Interviewer: What surface does this minibinder cover?

Designer: It lies across a GNAT family acetyltransferase, covering a proline-containing loop, strands with exposed hydrophobic side chains, and acidic residues on nearby helices. All structures and binding effects here are computed rather than measured, and may be mistaken.

Interviewer: The target sequence is: MEISIDLKNGYKVKTMHEKDNINQVYGLCKRCSDYYLLHDGTYPDYEDAVEIFTSLPPNNTYEDKFVVGIFSAENELSGLIEVVKNYPEPDSWIIGLMFIDPEKRKNGLGRMSHDAVKNLAINSGAKMLRLGAVEENTNGVMFWSSLGYKKVKEAKRDYKKKTHNLYTMVMDL

The starting binder, our first working design, is: LPRSPDDFTEEVFQELRAQVQTPAAKQYLTEAYEAFLAAKTRGEKQRTLEIFIRVHQWLLRIEHLLEEKN

In silico complex, binder last:
């Protein structure tokens, strides 16, 4: 799926590909090291950036997956959203990962970028958006709740060097 | 992570399978490994290995959001 959406603030949401964008994405991962430290207890490495493009659920194909970059008017990569369509079930889209450069988070960019993906999902016939949010990421949980996501499940799970209480959050579309 | 069919032994499979926590995730990896074992050519084994790795990476991040298989 190829996407190019202009946001009101001059930013753009555009499809990325590993071949074209891996170095920009790795740079963004390093600037978002707070995300990786919070979730994993480790700093991001190059393979963490590659996995954003290459990981795939069972029973899906890469036709279901897209990764969009949130680009400034100067084409600086300022955030990303990883999406898999029809996971775990038809008409459900999962956001596997979303983060924004810490210097950009407080300008409404997160909401505008998410809403571009949400509107695309609605126009594509999706009925639900789904994601996981760890309890320790209180700002992230508040962000998702402010967008209209609701907690529907929680579970204790281990990530690399940390254990979290993970919320499954959903939004009916 | 194994890069070639020669590196993807049962011992490596079991180590990777042990890294996921849910029965559904373990089952998905087992099915992917069975496809690797059933592959007849080196090219097919390489492709099934790549599928296993992609699914393993996803499950490490997302397995807790899986619905249980019926």
């Amino acid at each position: 799926m190829e996407i190019s959406i202009d946001l009101k603030n001059g930013y753009k949401v555009k499809t990325m590909h590993e071949k074209d964008n891996i170095n920009q994405v790795y740079g963004l991962c390093k600037r978002c090291s707070d995300y990786y430290l919070l979730h994993d207890g480790t700093y991001p490495d190059y393979e963490d950036a590659v996995e954003i493009f290459t990981s795939l659920p069972p029973n899906n194909t890469y036709e279901d997956k897209f990764v969009v970059g949130i680009f400034s008017a100067e084409n600086e990569l300022s955030g990303l959203i990883e999406v898999v369509k029809n996971y775990p079930e038809p008409d459900s889209w999962i956001i596997g990962l979303m983060f924004i450069d810490p210097e950009k988070r407080k300008n409404g960019l997160g909401r505008m970028s998410h809403d571009a993906v949400k509107n695309l999902a609605i126009n594509s016939g999706a009925k639900m958006l789904r994601l996981g949010a760890v309890e320790e990421n209180t700002n992230g949980v508040m962000f998702w709740s402010s967008l209209g996501y609701k907690k529907v499940k929680e579970a204790k799970r281990d990530y690399k060097k940390k254990t979290h209480n993970l919320y499954t959050m959903v939004m009916d579309l | 992570l194994p890069r070639s069919p020669d590196d993807f032994t049962e011992e490596v499979f079991q180590e990777l399978r042990a890294q996921v926590q849910t029965p559904a995730a373990k089952q998905y990896l087992t099915e992917a490994y069975e496809a690797f074992l059933a592959a007849k050519t080196r090219g097919e084994k390489q492709r099934t290995l790549e599928i296993f790795i992609r699914v393993h990476q996803w499950l490490l991040r997302i397995e807790h959001l899986l619905e249980e298989k019926n």

What does V55M+W58H+L65I do to it?

Designer: Predicted binding is far weaker, with no reliable pose. In the binder's third helix, V55 originally touches target P58, while W58 nestles among target S55, L56, P57, V84, Y87 and I94. Binder L65 meets target I94 and T168. Losing the large ring may matter most, but the mutations are not separated.

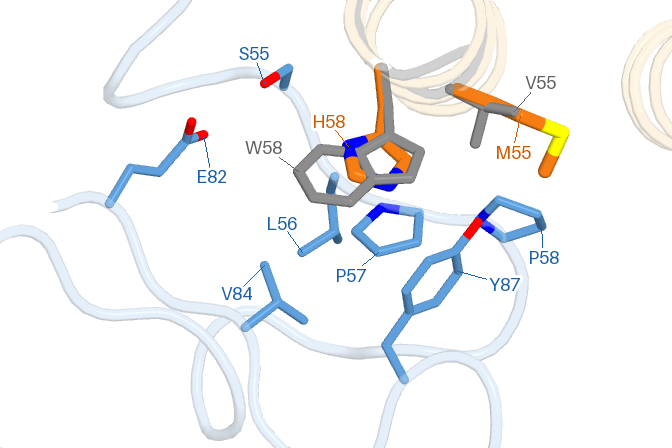
W58H and V55M are overlaid on the earlier pose near target P58 and Y87, with old side chains gray, new ones orange and target residues blue. Throughout, dashed lines are the polar contacts of just the one model drawn; the text goes by what most predictions agree on, which may be fewer bonds.

Interviewer: What about R61I, in the same helix?

Designer: The modelled interaction gets much weaker, and the binder's placement becomes uncertain. The arginine hydrogen-bonds to target S55 and forms a salt bridge with target E82. Isoleucine's side chain can do neither, which plausibly explains the loss.

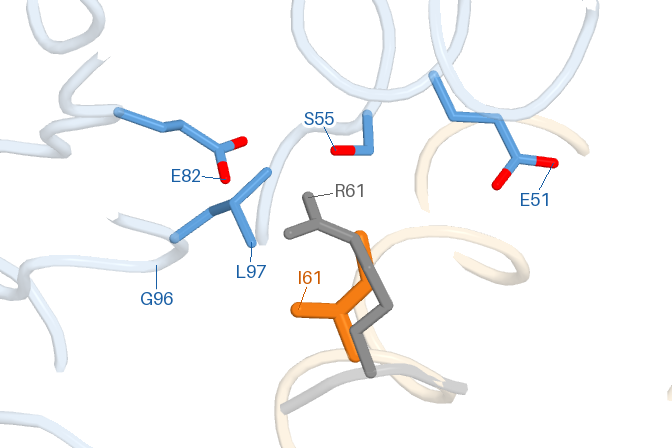
R61I is overlaid on the earlier pose near target S55 and E82.

Interviewer: And H64E, in the binder's tail?

Designer: Predicted binding hardly changes. Histidine rests against target R157 and L166, which glutamate only grazes. New contacts elsewhere, including a backbone hydrogen bond from binder L59 to target R157, may compensate.

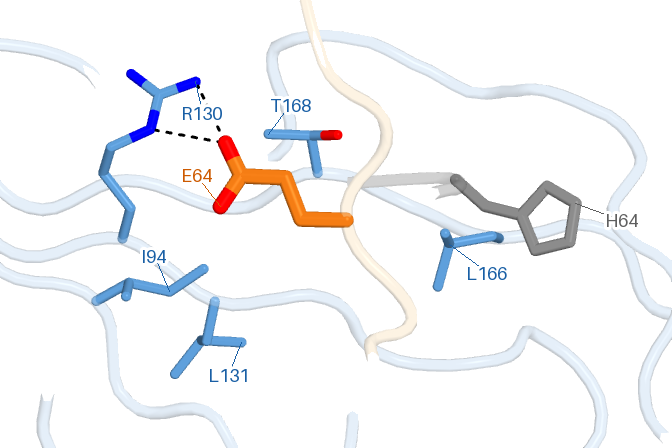
H64E appears near target L166 and T168, with the old binder overlaid on the new pose.

Interviewer: How does W58Y+H64M+L65M fare?

Designer: Far weaker binding is predicted, without a dependable pose. Tyrosine is aromatic but smaller than tryptophan, so it may fill the site around target V84 and Y87 poorly. Both methionines also replace contacting residues, so the blame could be shared.

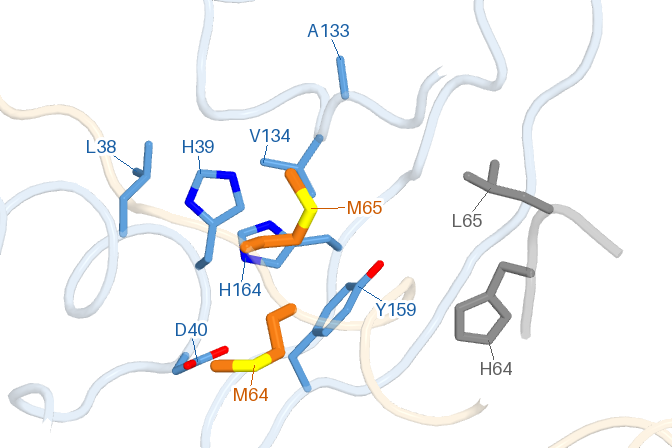
L65M and H64M are overlaid on the earlier pose near target D40 and Y159.

Interviewer: What happens with V55F?

Designer: The modelled interaction stays about the same. Phenylalanine keeps valine's contact with target P58 and also reaches P57. Aromatic rings often stack well on proline, but here that brings no clear benefit, and valine stays.

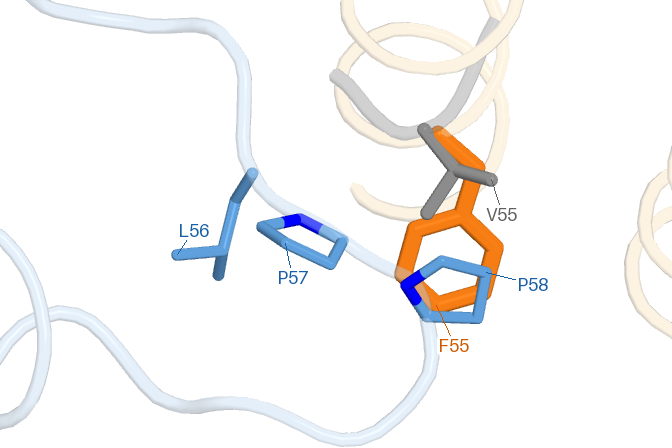
V55F is shown beside target L56, P57 and P58.

Interviewer: And its neighbour, R54Y?

Designer: Predicted binding is again similar. Both residues lean on target Y62 and share a backbone-to-backbone hydrogen bond with target L56, a link that needs no particular side chain.

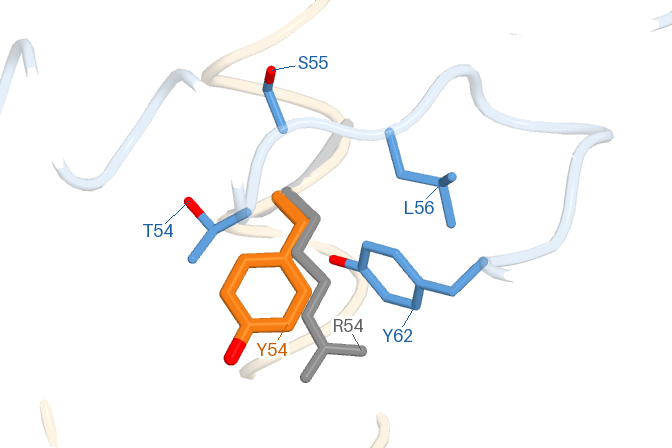
R54Y is shown with target T54, L56 and Y62.

Interviewer: What does T22W do, in an earlier binder loop?

Designer: It makes predicted binding weaker. Threonine only brushes target R157, and with tryptophan no trustworthy pose emerges. The bulky ring may not fit, though the contacts do not establish that.

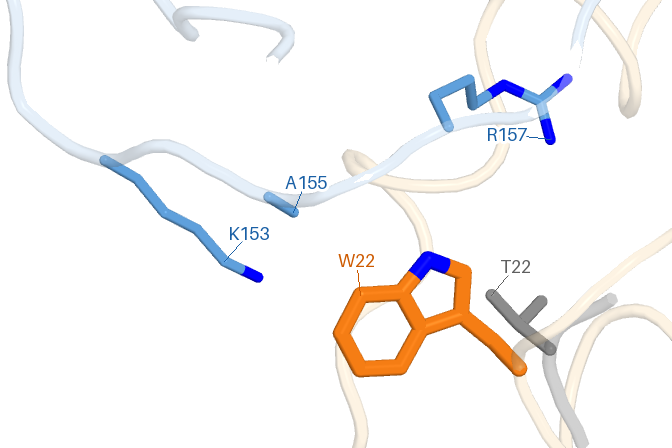
T22W is shown near target K153, A155 and R157.

Interviewer: What about I62H, in the third helix?

Designer: The modelled interaction gets far stronger, and this becomes the working design. Isoleucine lies against target Y87, whereas histidine settles on target G96 and hydrogen-bonds to its backbone. Glycine leaves a strand's backbone accessible, which probably suits a polar ring. Binder Q57, L59 and L60 also gain contacts with target E47, P58 and Y159, respectively.

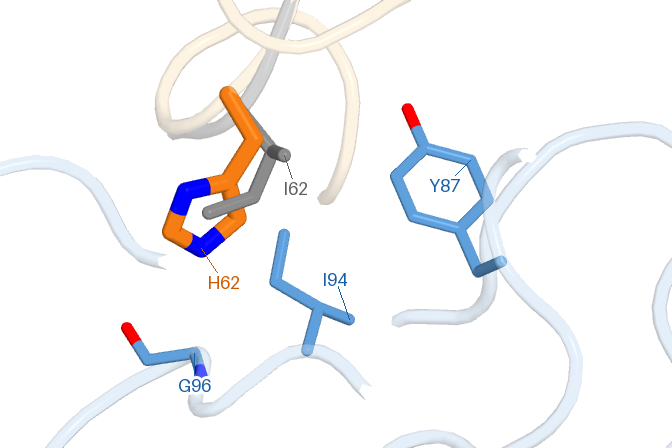
I62H is shown with target Y87, I94 and G96.

Interviewer: How does R54A fare on that background?

Designer: Predicted binding is stronger, so it is carried forward. Alanine gives up arginine's contacts with target Y62, touches target S55 and keeps the backbone bond to target L56. A small, helix-friendly residue may suit this close approach. Some contacts elsewhere disappear, including binder W58's hydrogen bond to target Y87, so the explanation is incomplete.

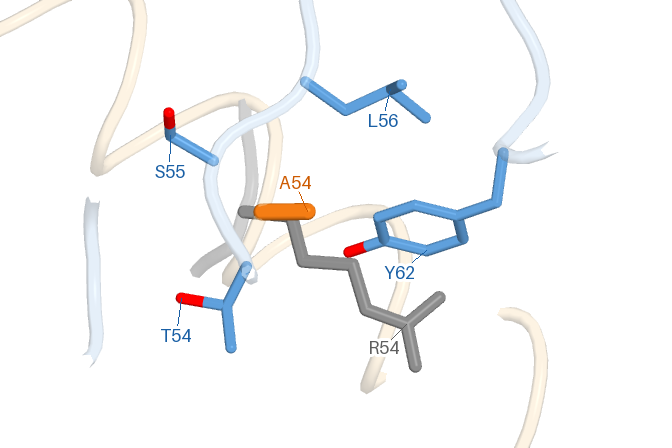
R54A is shown beside target S55, L56 and Y62.

Interviewer: And I51M, a helical turn earlier?

Designer: It leaves predicted binding essentially unchanged. Methionine rests on target L56, which isoleucine scarcely reaches, but the extra hydrophobic contact seems to add little and is not kept.

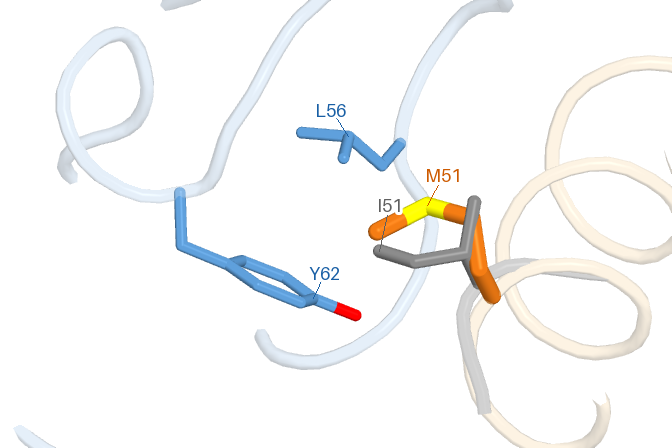
I51M is shown near target L56 and Y62.

Interviewer: What comes of I51R+L66R+E67K?

Designer: Stronger binding is predicted, and all three join the working design. Binder R51 gains a hydrogen bond to the backbone of target P58. In the tail, K67 trades glutamate's salt bridge with target R130 for one with target E89, still touching target P88. Binder R66 loses leucine's backbone bond to target K153 and makes only glancing contact. The new polar links may help, but no single mutation can take the credit.

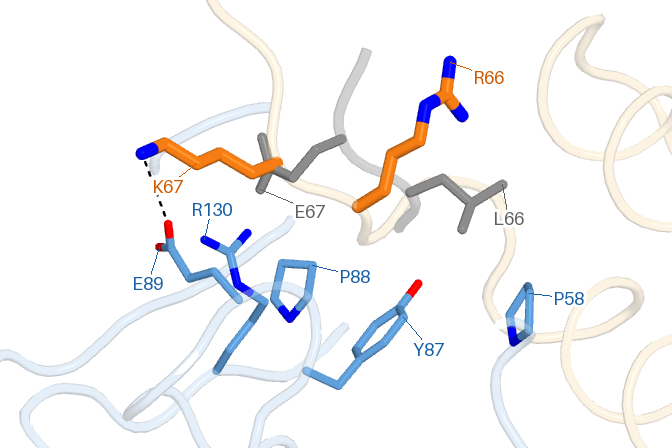
E67K and L66R are shown with target P88, E89 and R130.

Interviewer: What does R61K do?

Designer: The modelled interaction holds roughly level, and arginine stays. By now it forms salt bridges with target D40, D48 and E51. Lysine retains only the E51 bridge, plus the contacts with target R157 and Y159. Given the earlier isoleucine result, positive charge may matter more than reaching every acid.

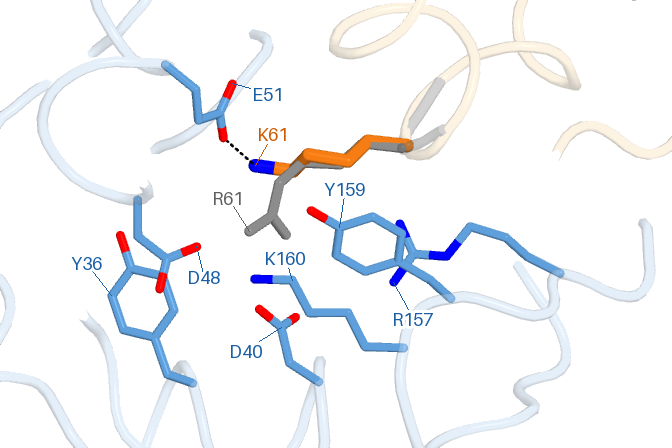
R61K is shown among target D40, D48, E51 and Y159.

Interviewer: And W58R?

Designer: Predicted binding becomes far weaker, with no settled pose. Tryptophan spans target L56, P57, V84, Y87 and I94, and a flexible, charged side chain is probably a poor match for that largely hydrophobic site.

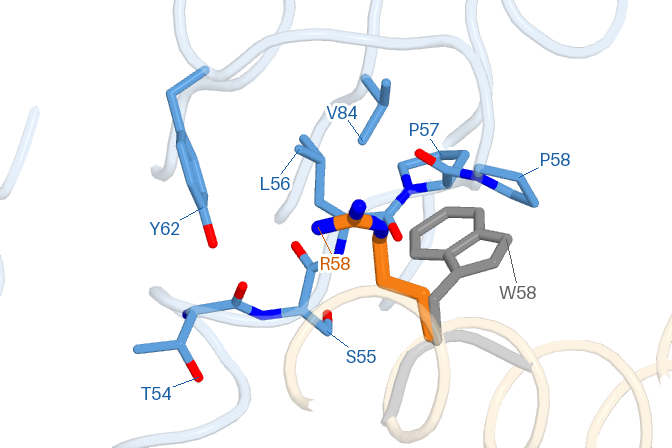
W58R is overlaid on the earlier pose near target L56, P57 and V84.

Interviewer: What about reversing a charge with R66E?

Designer: There is little change in predicted binding, so it is not adopted. Glutamate hydrogen-bonds to target Y87, which arginine only skims, but the binder's tail loses contacts with target R130 and K153. These effects may cancel.

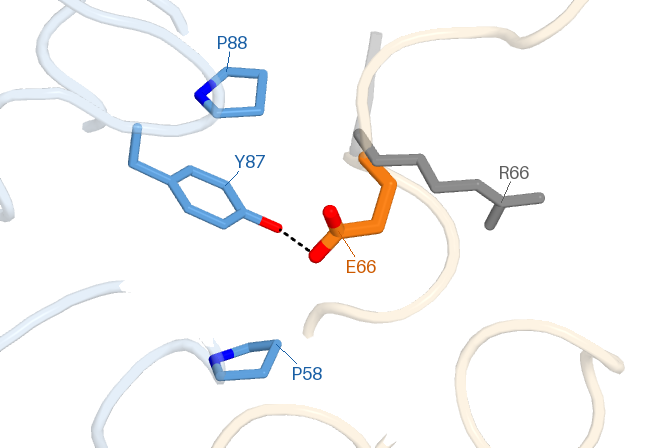
R66E is shown near target Y87 and P88.

Interviewer: How does W58A turn out?

Designer: The modelled interaction is much weaker. The binder adopts a different pose, with alanine against target V50 and E51, away from tryptophan's site. Since alanine adds no charge, losing the broad ring appears to be damaging in itself.

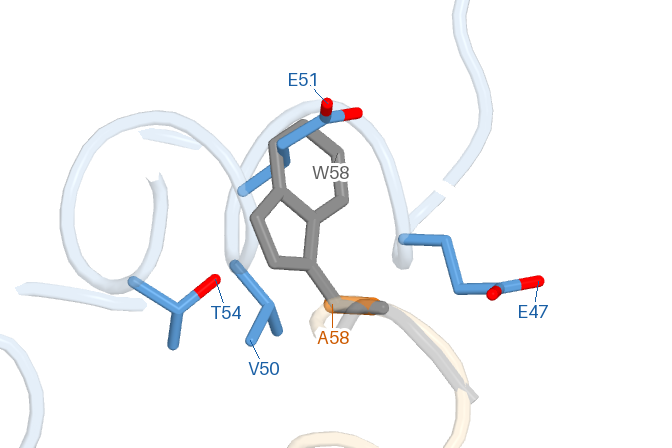
W58A appears near target V50 and E51, with the old binder overlaid on the new pose.

Interviewer: And A54V?

Designer: Predicted binding is comparable, and alanine remains. Valine adds contact with target T54 and L56 while preserving the backbone bond, as every residue tried here does.

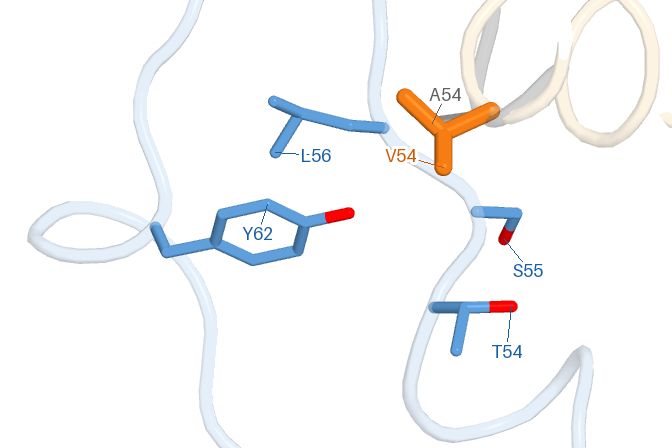
A54V is shown beside target T54 and L56.

Interviewer: What happens with Y28R+A35Q+L65D?

Designer: The modelled interaction gets weaker, so none is kept. In the binder's second helix, position 28 still touches target P58, and position 35 has no steady contact either way. Binder D65 gains a salt bridge with target K153 but abandons leucine's packing against target I94, L131, G132, L166 and T168. That lost burial is the likeliest cause, though it is not isolated.

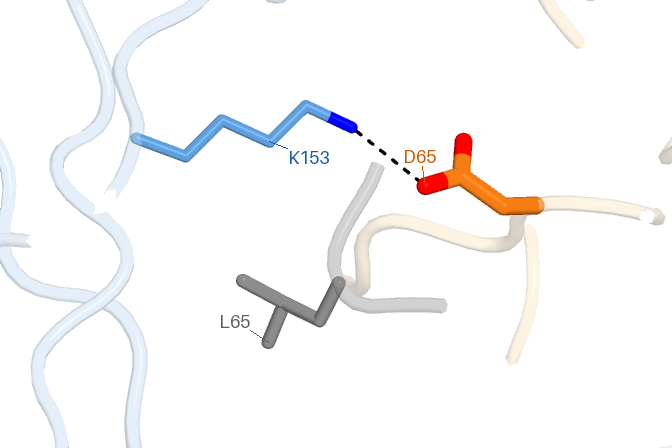
L65D appears beside target K153, with the old binder overlaid on the new pose.

Interviewer: Which design is best overall?

Designer: The one carrying I51R+R54A+I62H+L66R+E67K. It has a confidently modelled interface and far stronger predicted binding than the start.

Its sequence is: LPRSPDDFTEEVFQELRAQVQTPAAKQYLTEAYEAFLAAKTRGEKQRTLERFIAVHQWLLRHEHLRKEKN

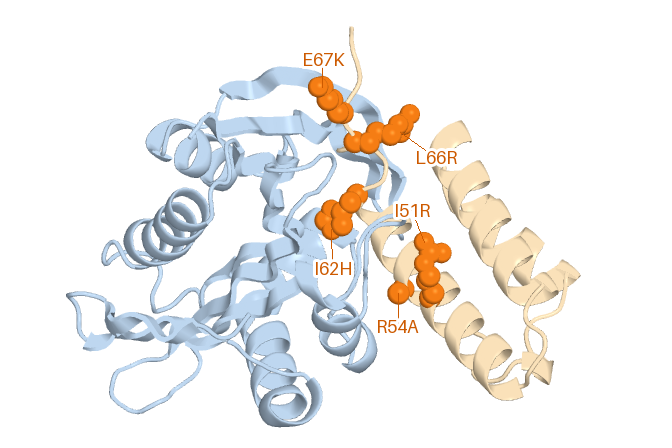
The whole final complex shows the target in pale blue and the binder in pale orange, with side chains that differ from the start as orange spheres.

Interviewer: So what does this target want from a binder?

Designer: The predictions favor a helix with tryptophan at 58 for the hydrophobic site, a positive charge at 61 facing the target's acids, and histidine at 62 to bond with the backbone of target G96. They prefer a small residue, alanine or valine, at binder position 54, where the two backbones meet. In the tail, leucine at 65 appears to suit the target's hydrophobic strands. Binder R51 and K67 are supported only as part of a group, while position 66 accepts either charge.

The changes to avoid in the binder are replacing W58, removing the charge at 61, putting tryptophan at 22 and, less certainly, making 65 acidic. Extra hydrophobic contact at 51 or 55 brings little predicted gain.